# An antibody Fv against an antibiotic biosynthesis monooxygenase

The target is an antibiotic biosynthesis monooxygenase from Hyphomicrobiales: MTARRDGYAVIVTFAVEPAYREAFRHAILGNASASRTLEPGCSVFDVCESEDGSEVFLYEIYDSEAAFREHLATDHFRRFDALVAPWVVDKRVKTYHRLVKD

The starting Fv has a heavy chain (HC) and a light chain (LC): VH: QVQLLQSGAELVRPGASVTLSCKASGYTESDLHMHWVKQTPVRGLDWIGAFYPEYNLTASNQKVKGRAILTADKSSSTAYMELRSLTSEDSAVYYCTRFAGFDQGGVWGTGTTVTVSS VL: DVLMTQTPLSLPVSLGGQASISCRSSQSLVRWGGENMVEWYLQKPGQSPKLLIYKASNRASGVPDRFSGSGSGTDFTLKISRVETEDLGVYYCFQPYRMGFTFGGGTKLEIK

The two are predicted to dock like this:
């Protein structure tokens, strides 16, 4: 059994100020939809939240690191990022190579 | 090119309300939120708040919470700030602005002088 | 709120001289990705503030290269080389990063 790298995974977590959680939820769901619809190199963009909504977790899969860099250059991402930055207490990003069988 | 044109000077009595307007030109739908800043000689520049029309969300300085009502009319590209229960401490120049921060920015309105006569 | 402490409050300078203005924040203004979220504005008498520097060191469009911004974390500096009469006014630092946005107290640049 061998494994190969197939895809570039990006994990993002946000801690969001209480007053802005509803607005953030709507903004991030919009960015997720735009990413999946407008970016051929984005195959997964899942948005999850903690029980009280204080943390938001993103699971993103891109074809490659280059496809992720293209995502960062899109208008929809840049506008999202600029909009929500003051609402966010903390943002963390980790990147991985996705492993698949065969 | 974004330009922000504000309404003219206001002379008002204590206890009254005033509504200030800020009309944007060159404004796009993705570029909908507006900030308001108060300026006095003593305190300099003070951020009052922002209104995000897409989310019907107001963020405001605690000092003016409840007295400053921020709105916008997307069809006319105009932001509004209503200040209620005015006192002499509300005499100031008020600006609307799009900060450079994370968005199109660094554009400030022409300013509106509000004078609250005692 | 993040406190922005600006010094000096008044800065007399000779025409053609150099000016340096300091701004310290009570909290780090570094966002994820390393950007320093500080802006510098100039307000000339009778005018609205105008952006000079954004993200601590980037000059806004049309701003002469004699204006430069630097610093990181909590300590930021605006420098003006070869001061001209058109540079007179009040300079403000500003943080647009943490909600409850705050300005420095201002520095009046004047010709001695």
């Amino acid at each position: 059994m061998t494994a190969r790298r197939d895809g570039y995974a990006v994990i993002v977590t946000f801690a969001v100020e209480p007053a802005y959680r509803e607005a953030f939820r709507h903004a991030i769901l919009g960015n997720a939809s735009a990413s999946r619809t407008l970016e051929p190199g984005c195959s997964v963009f899942d948005v999850c939240e903690s029980e009280d909504g204080s943390e938001v977790f993103l699971y993103e899969i891109y074809d490659s690191e280059a496809a992720f860099r293209e995502h960062l250059a899109t208008d929809h991402f840049r506008r999202f990022d600029a909009l929500v930055a003051p609402w966010v207490v903390d943002k963390r990003v980790k990147t991985y190579h996705r492993l698949v069988k065969d | 090119q974004v330009q922000l044109l504000q309404s003219g000077a206001e002379l008002v009595r204590p206890g009254a309300s005033v509504t200030l307007s800020c009309k944007a030109s060159g404004y796009t739908e993705s570029d909908l939120h507006m900030h308001w800043v108060k300026q006095t000689p003593v305190r300099g520049l003070d951020w009052i708040g922002a209104f995000y029309p897409e989310y019907n969300l107001t963020a405001s300085n605690q000092k003016v919470k409840g007295r400053a009502i921020l709105t916008a009319d997307k069809s006319s590209s105009t932001a509004y700030m209503e200040l209620r229960s005015l006192t002499s401490e509300d005499s100031a120049v008020y600006y609307c602005t799009r900060f450079a921060g994370f968005d199109q920015g660094g554009v400030w309105g022409t300013g509106t002088t509000v004078t609250v006569s005692s | 709120d993040v406190l922005m402490t600006q010094t000096p409050l008044s800065l007399p300078v000779s025409l053609g001289g150099q000016a340096s203005i300091s701004c310290r924040s009570s909290q780090s203004l570094v966002r994820w990705g390393g950007e320093n979220m500080v802006e510098w504005y100039l307000q000339k008498p009778g005018q609205s503030p105008k952006l000079l520097i954004y993200k601590a060191s980037n000059r806004a469009s049309g701003v002469p290269d004699r204006f430069s911004g630097s610093g990181s974390g909590t300590d930021f500096t605006l420098k003006i080389s070869r001061v001209e009469t058109e540079d007179l006014g009040v300079y403000y630092c500003f943080q647009p990063y943490r909600m409850g946005f705050t300005f420095g107290g201002g520095t009046k640049l004047e010709i001695k």

All structures and outcomes here come from computation, not measurement. Numbering runs sequentially along each chain, and residues without HC or LC belong to the target.

In CDR-H2, HC Y52, HC Y55, HC L57 and HC A59 cover a largely hydrophobic helical surface formed by Y20, A23, H26, A27, L83 and W87. In CDR-L3, LC M99 rests on Y20 and P86, and LC F101 on P86. In CDR-L1, LC W32 lies against the strand residues K91 and V93, while LC R31 forms a salt bridge with D81 but sits near the like charge of K91.

## The light-chain loops and CDR-H1

Problem: What does LC P96E do in CDR-L3?

Solution: Predicted affinity rises, and this variant becomes the running best. Both side chains only graze P86, but the neighbours shift. LC R98 gains a salt bridge with E17, and LC R31 leaves D81 to pack on A85 and hydrogen-bond to its backbone. Removing proline's constraint may let the loops settle differently.

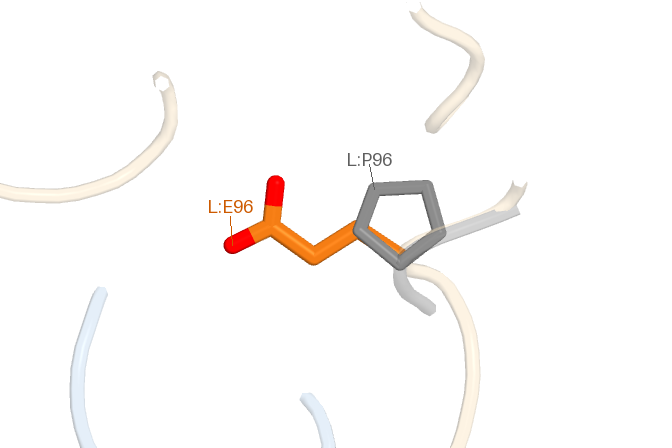
LC P96E, with the old side chain gray and the new orange; no target residue is near enough to appear in blue. In every panel, a dashed line is a polar contact in that particular model; only those that persist from model to model count as bonds in the text.

Problem: How do LC R31L and LC Y97F fare together?

Solution: Predicted affinity falls. Leucine packs on D81 and A82 but cannot make arginine's hydrogen bond to A85. LC F97 settles onto A85, which the tyrosine only brushed. New salt bridges reach R78 and R79, but CDR-H2 loses packing on A27, L83 and W87, perhaps the costlier change.

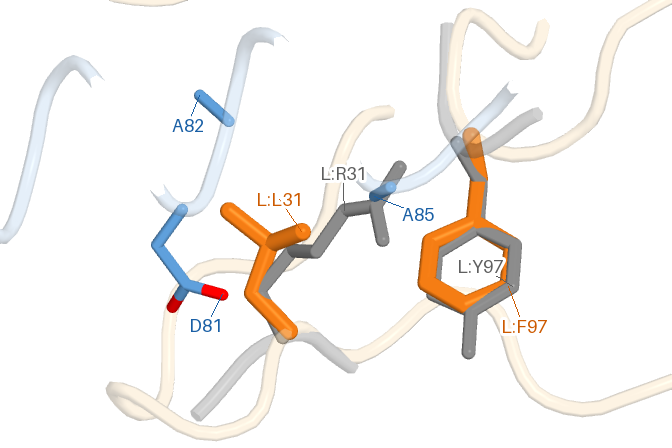
LC R31L and LC Y97F beside D81, A82 and A85, with the old binder laid onto the new pose.

Problem: What follows from HC E29S with LC M37A?

Solution: Predicted affinity rises, and both substitutions are carried forward. HC E29, in CDR-H1, gives up its packing and salt bridge with R79, and HC D103 pairs with that arginine instead. LC position 37 has no steady contact before or after. R79 may be better served from CDR-H3, though neither substitution can be credited separately.

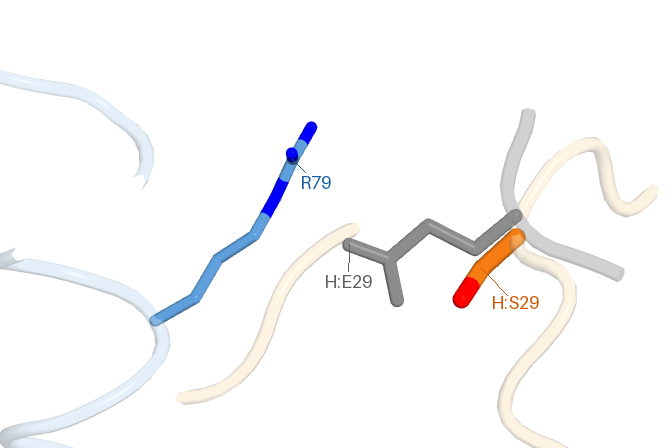
HC E29S beside R79.

## The surface around Y20, P86 and W87

Problem: What happens with LC M99W?

Solution: Predicted affinity falls sharply, and the model cannot place the Fv reliably. LC M99 packs against Y20, P86 and W87 and makes a backbone-to-backbone hydrogen bond with P86. A rigid indole is probably too bulky for a space that flexible methionine fits.

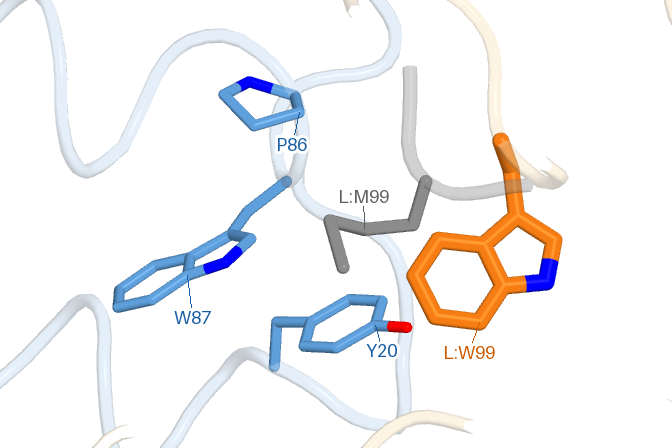
LC M99W near Y20, P86 and W87, laid onto the earlier design's pose.

Problem: How does HC Y55K change CDR-H2?

Solution: There is a large fall in predicted affinity. Lysine still reaches A23, H26, A27 and L83 but loses W87. Elsewhere, HC F102 leaves R79 and LC W32 leaves K91. A slim, charged side chain seems a poor replacement for a ring on this hydrophobic patch.

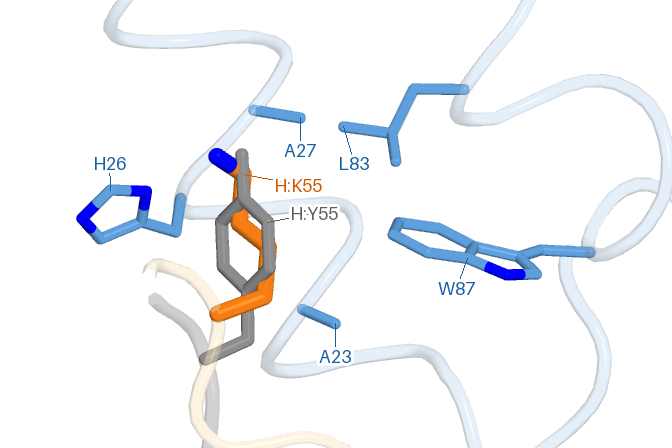
HC Y55K among A23, H26, A27, L83 and W87.

Problem: What about HC F102M with LC M99V?

Solution: Predicted affinity falls. HC M102 loses the ring's packing on R79 and L83, and the HC D103 salt bridge goes too. LC V99 keeps Y20, P86 and the backbone hydrogen bond but no longer reaches W87. Either thinned contact could be responsible.

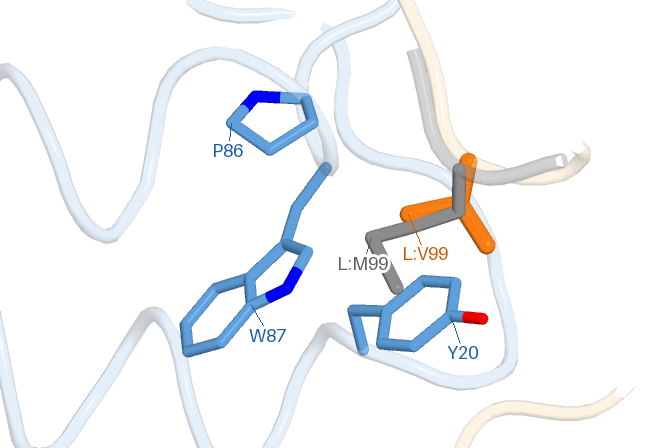
LC M99V beside Y20, P86 and W87.

Problem: Where does LC E96L with LC M99Y lead?

Solution: The result is a steep fall in predicted affinity. LC L96 grazes P86 just as glutamate did. LC Y99 still packs on Y20, P86 and W87, but the backbone hydrogen bond disappears. The ring may push the loop away, although the other substitution could contribute.

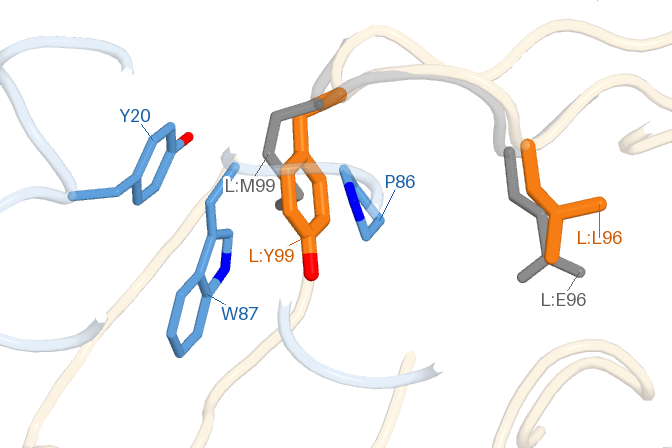
LC M99Y and LC E96L, with Y20, P86 and W87.

Problem: And if LC M99Y accompanies HC D103W?

Solution: Again predicted affinity falls a long way. HC W103 trades the salt bridge for packing on D75 and R79, and HC F102 loses R79. LC Y99 once more packs without the backbone hydrogen bond, which makes it a likely shared cause.

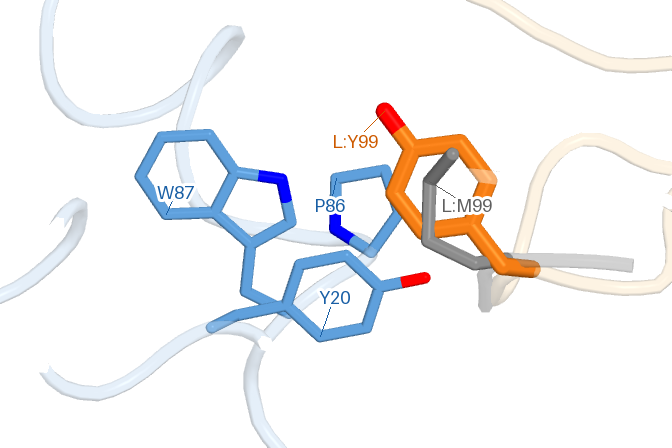
LC M99Y against Y20, P86 and W87.

## CDR-H3 and the charged helix face

Problem: What do HC F102Y and HC Q104G do?

Solution: Predicted affinity rises, and the pair joins the running best. Where phenylalanine packed on R79 and L83, tyrosine packs on R78 and R79 and hydrogen-bonds to D75. The HC D103 salt bridge is lost, and HC position 104 has no steady contact either way. A ring with a hydroxyl plausibly suits this charged face, though the glycine may also help by loosening the loop.

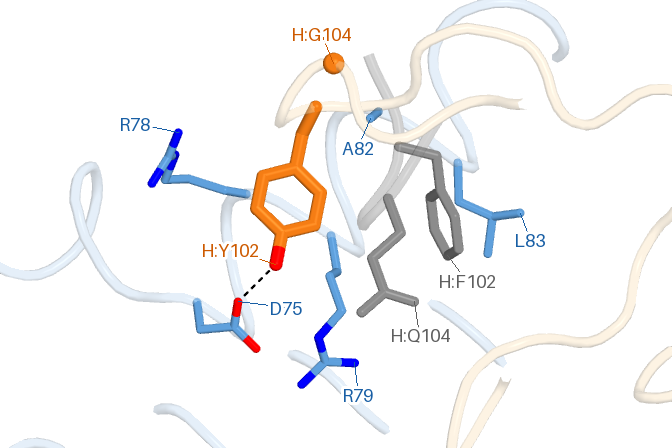
HC F102Y and HC Q104G, with D75, R78, R79, A82 and L83.

## CDR-L3 and its neighbouring loops

Problem: How does LC M99W fare in this background?

Solution: Predicted affinity falls heavily, with no dependable pose. The altered CDR-H3 apparently does nothing to make room for tryptophan beside P86.

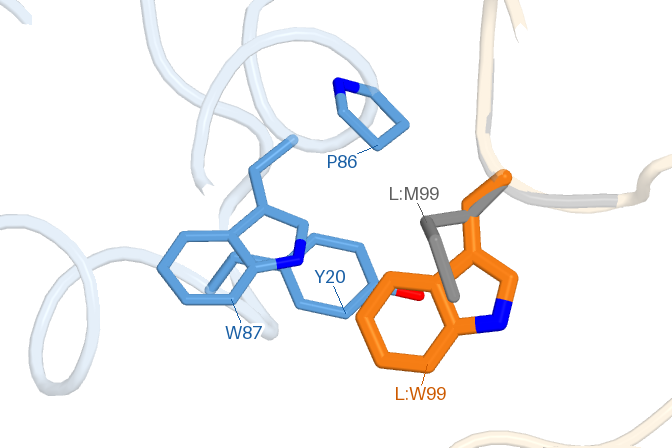
LC M99W near Y20, P86 and W87, laid onto the earlier design's pose.

Problem: What comes of HC Y52H with LC F101N?

Solution: Predicted affinity falls sharply, and the binding mode becomes uncertain. HC Y52 covered L83 and W87, and LC F101 covered P86. Smaller, more polar side chains probably serve these nonpolar surfaces badly, but their separate costs are unknown.

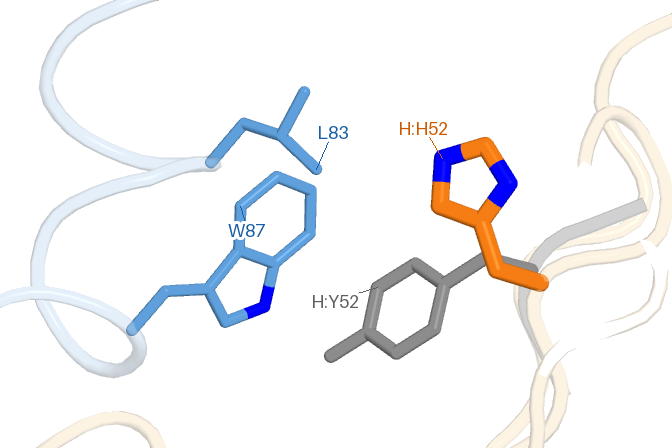
HC Y52H near L83 and W87, laid onto the earlier design's pose.

Problem: What if LC R31L is paired with LC M99W?

Solution: A large fall in predicted affinity follows, without a trustworthy pose. The replaced residues held the backbone at A85 and P86. Since the tryptophan does this much damage alone, the variant says little about leucine.

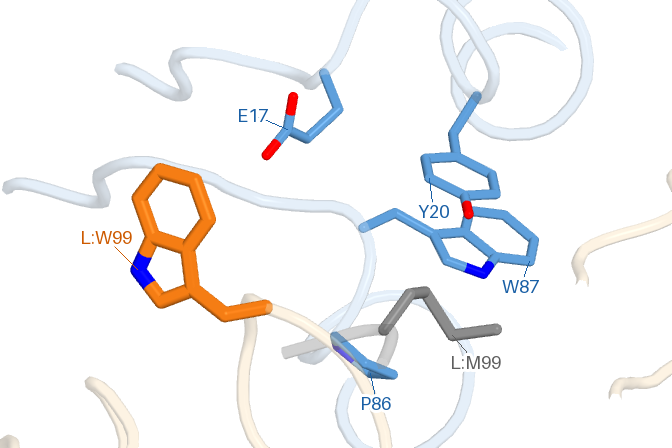
LC M99W near E17, Y20, P86 and W87, laid onto the earlier design's pose.

Problem: What does LC Y97F do alone?

Solution: Predicted affinity falls steeply. The ring now packs on A85, and CDR-L1 gains polar contacts with D81 and R78. However, hydrogen bonds to the target backbone are lost from LC R31 to A85, LC R98 to V89 and LC M99 to P86. The tyrosine hardly touches the target, so its hydroxyl may matter by positioning these loops.

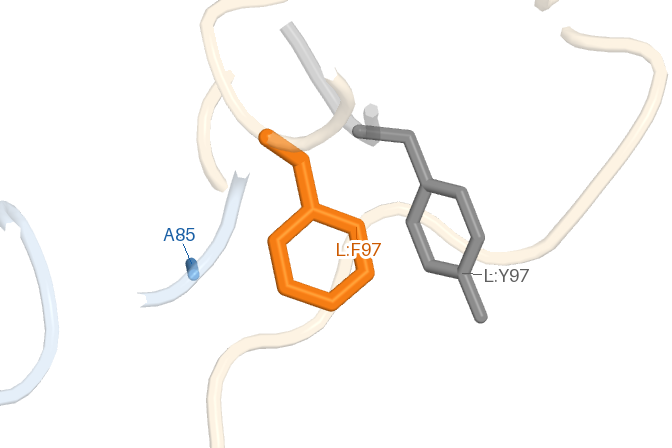
LC Y97F beside A85.

Problem: And LC R31L alone?

Solution: Here too the fall in predicted affinity is large. Leucine packs on D81 and A82, giving up both the packing and the hydrogen bond at A85. This spot appears to favor a long hydrogen-bond donor. The contacts do not clearly explain why the earlier pairing with LC Y97F cost less.

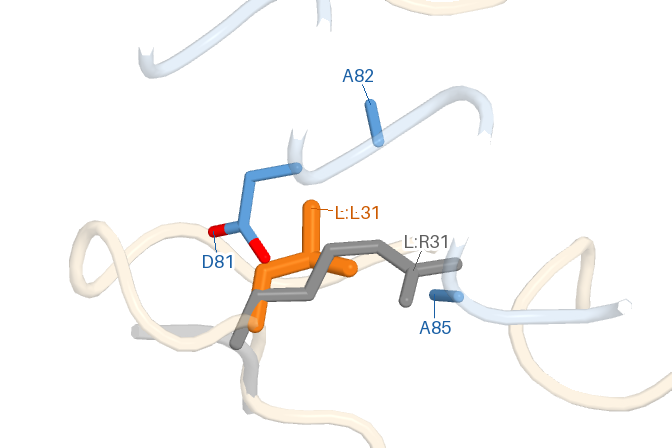
LC R31L beside D81, A82 and A85, with the old binder laid onto the new pose.

Problem: How does HC G106S combine with LC Y97F?

Solution: Predicted affinity falls, though less than with LC Y97F alone. HC position 106 makes no steady contact with either side chain. LC F97 again packs on A85, LC R31 shifts from A85 to A82, and HC Y52 loses W87. HC D103 regains its salt bridge with R79, which may soften the loss.

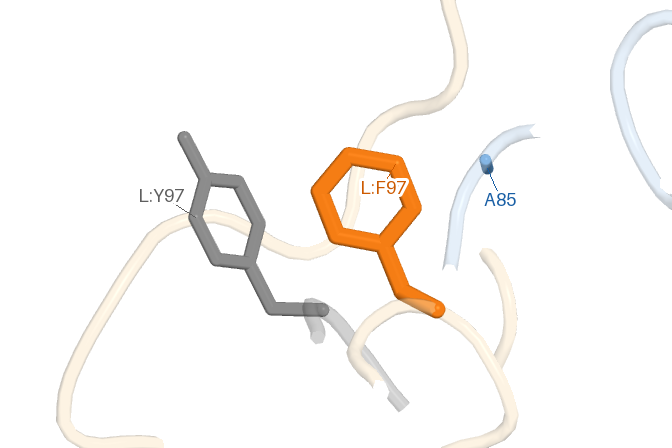
LC Y97F next to A85.

Problem: What about LC Y97F with LC M99W?

Solution: Predicted affinity falls a long way, and no convincing pose emerges. Both substitutions are costly alone, and together they probably disturb the same stretch around A85 and P86.

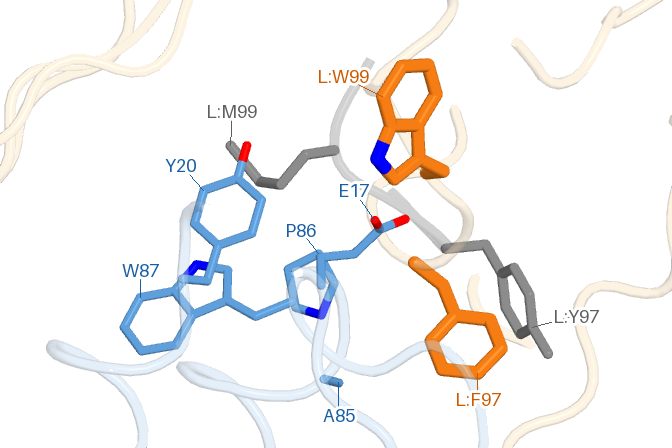
LC M99W and LC Y97F near E17, Y20, A85, P86 and W87, laid onto the earlier design's pose.

## CDR-H2 beside Y20

Problem: What results from HC L57Y with LC M99W?

Solution: Predicted affinity falls heavily, and the pose is unresolved. Both original residues pack on Y20 and W87, so enlarging them may crowd that surface, though the tryptophan would be explanation enough.

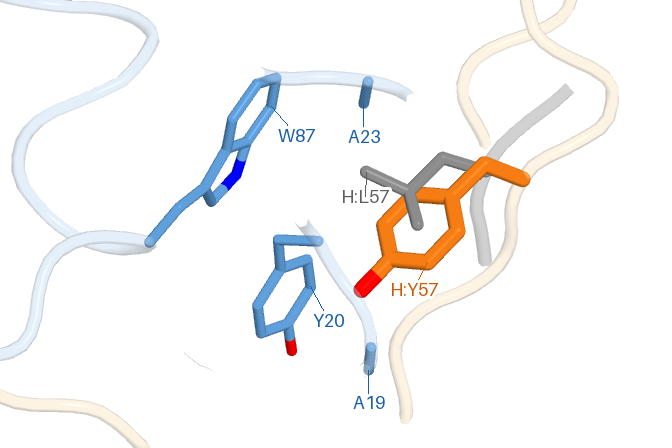
HC L57Y near A19, Y20, A23 and W87, laid onto the earlier design's pose.

Problem: What does HC L57Y do by itself?

Solution: Predicted affinity falls sharply. Tyrosine keeps Y20 but swaps W87 for A23, and HC Y55 loses its own contact with A23. The larger ring seems to compete with its neighbour while abandoning the surface leucine covered.

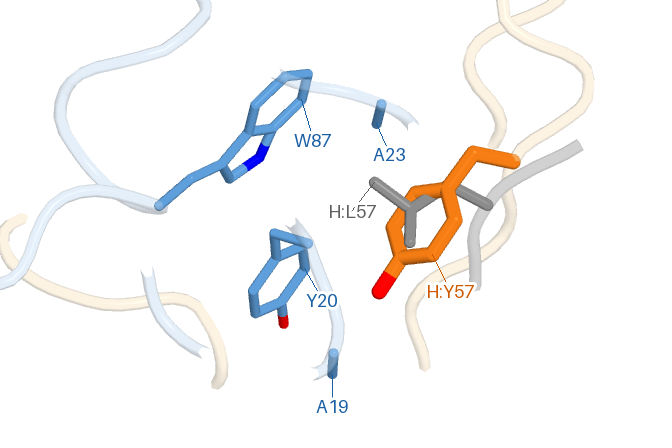
HC L57Y among A19, Y20, A23 and W87.

## What the target wants

The best design carries LC P96E, LC M37A, HC E29S, HC F102Y and HC Q104G. Its modelled interface is confident, and its predicted affinity is far above that of the start.

Its sequence is: VH: QVQLLQSGAELVRPGASVTLSCKASGYTSSDLHMHWVKQTPVRGLDWIGAFYPEYNLTASNQKVKGRAILTADKSSSTAYMELRSLTSEDSAVYYCTRFAGYDGGGVWGTGTTVTVSS VL: DVLMTQTPLSLPVSLGGQASISCRSSQSLVRWGGENAVEWYLQKPGQSPKLLIYKASNRASGVPDRFSGSGSGTDFTLKISRVETEDLGVYYCFQEYRMGFTFGGGTKLEIK

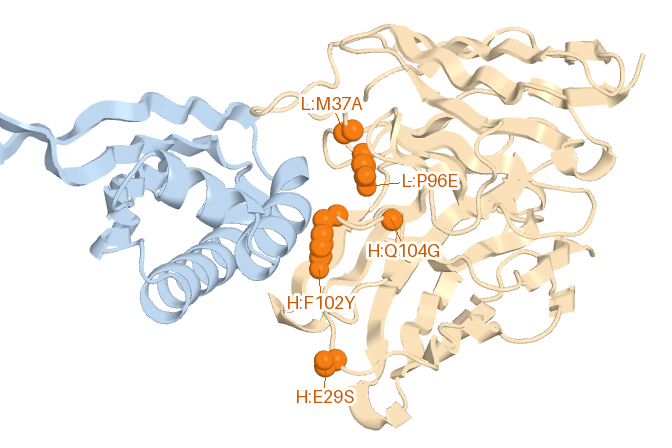
The final complex, with the target pale blue, the binder pale orange and side chains that differ from the start as orange spheres.

The predictions favor close-fitting hydrophobic cover over Y20, L83, P86 and W87. That means tyrosine at HC 55, compact leucine at HC 57 and flexible methionine at LC 99. The rings of HC Y52 and LC F101 also look worth keeping, though they were only changed together.

They also favor hydrogen bonds to the target backbone at A85, P86 and V89, made by LC R31, LC M99 and LC R98 and apparently supported by LC E96 and LC Y97. On the charged face of D75, R78 and R79, the preferred design offers tyrosine at HC 102, alongside glycine at HC 104.

They disfavor aromatic bulk at LC 99 or HC 57, lysine at HC 55, leucine at LC 31 and removal of the LC Y97 hydroxyl. New salt bridges at the rim do not appear to repay lost central packing or backbone hydrogen bonds.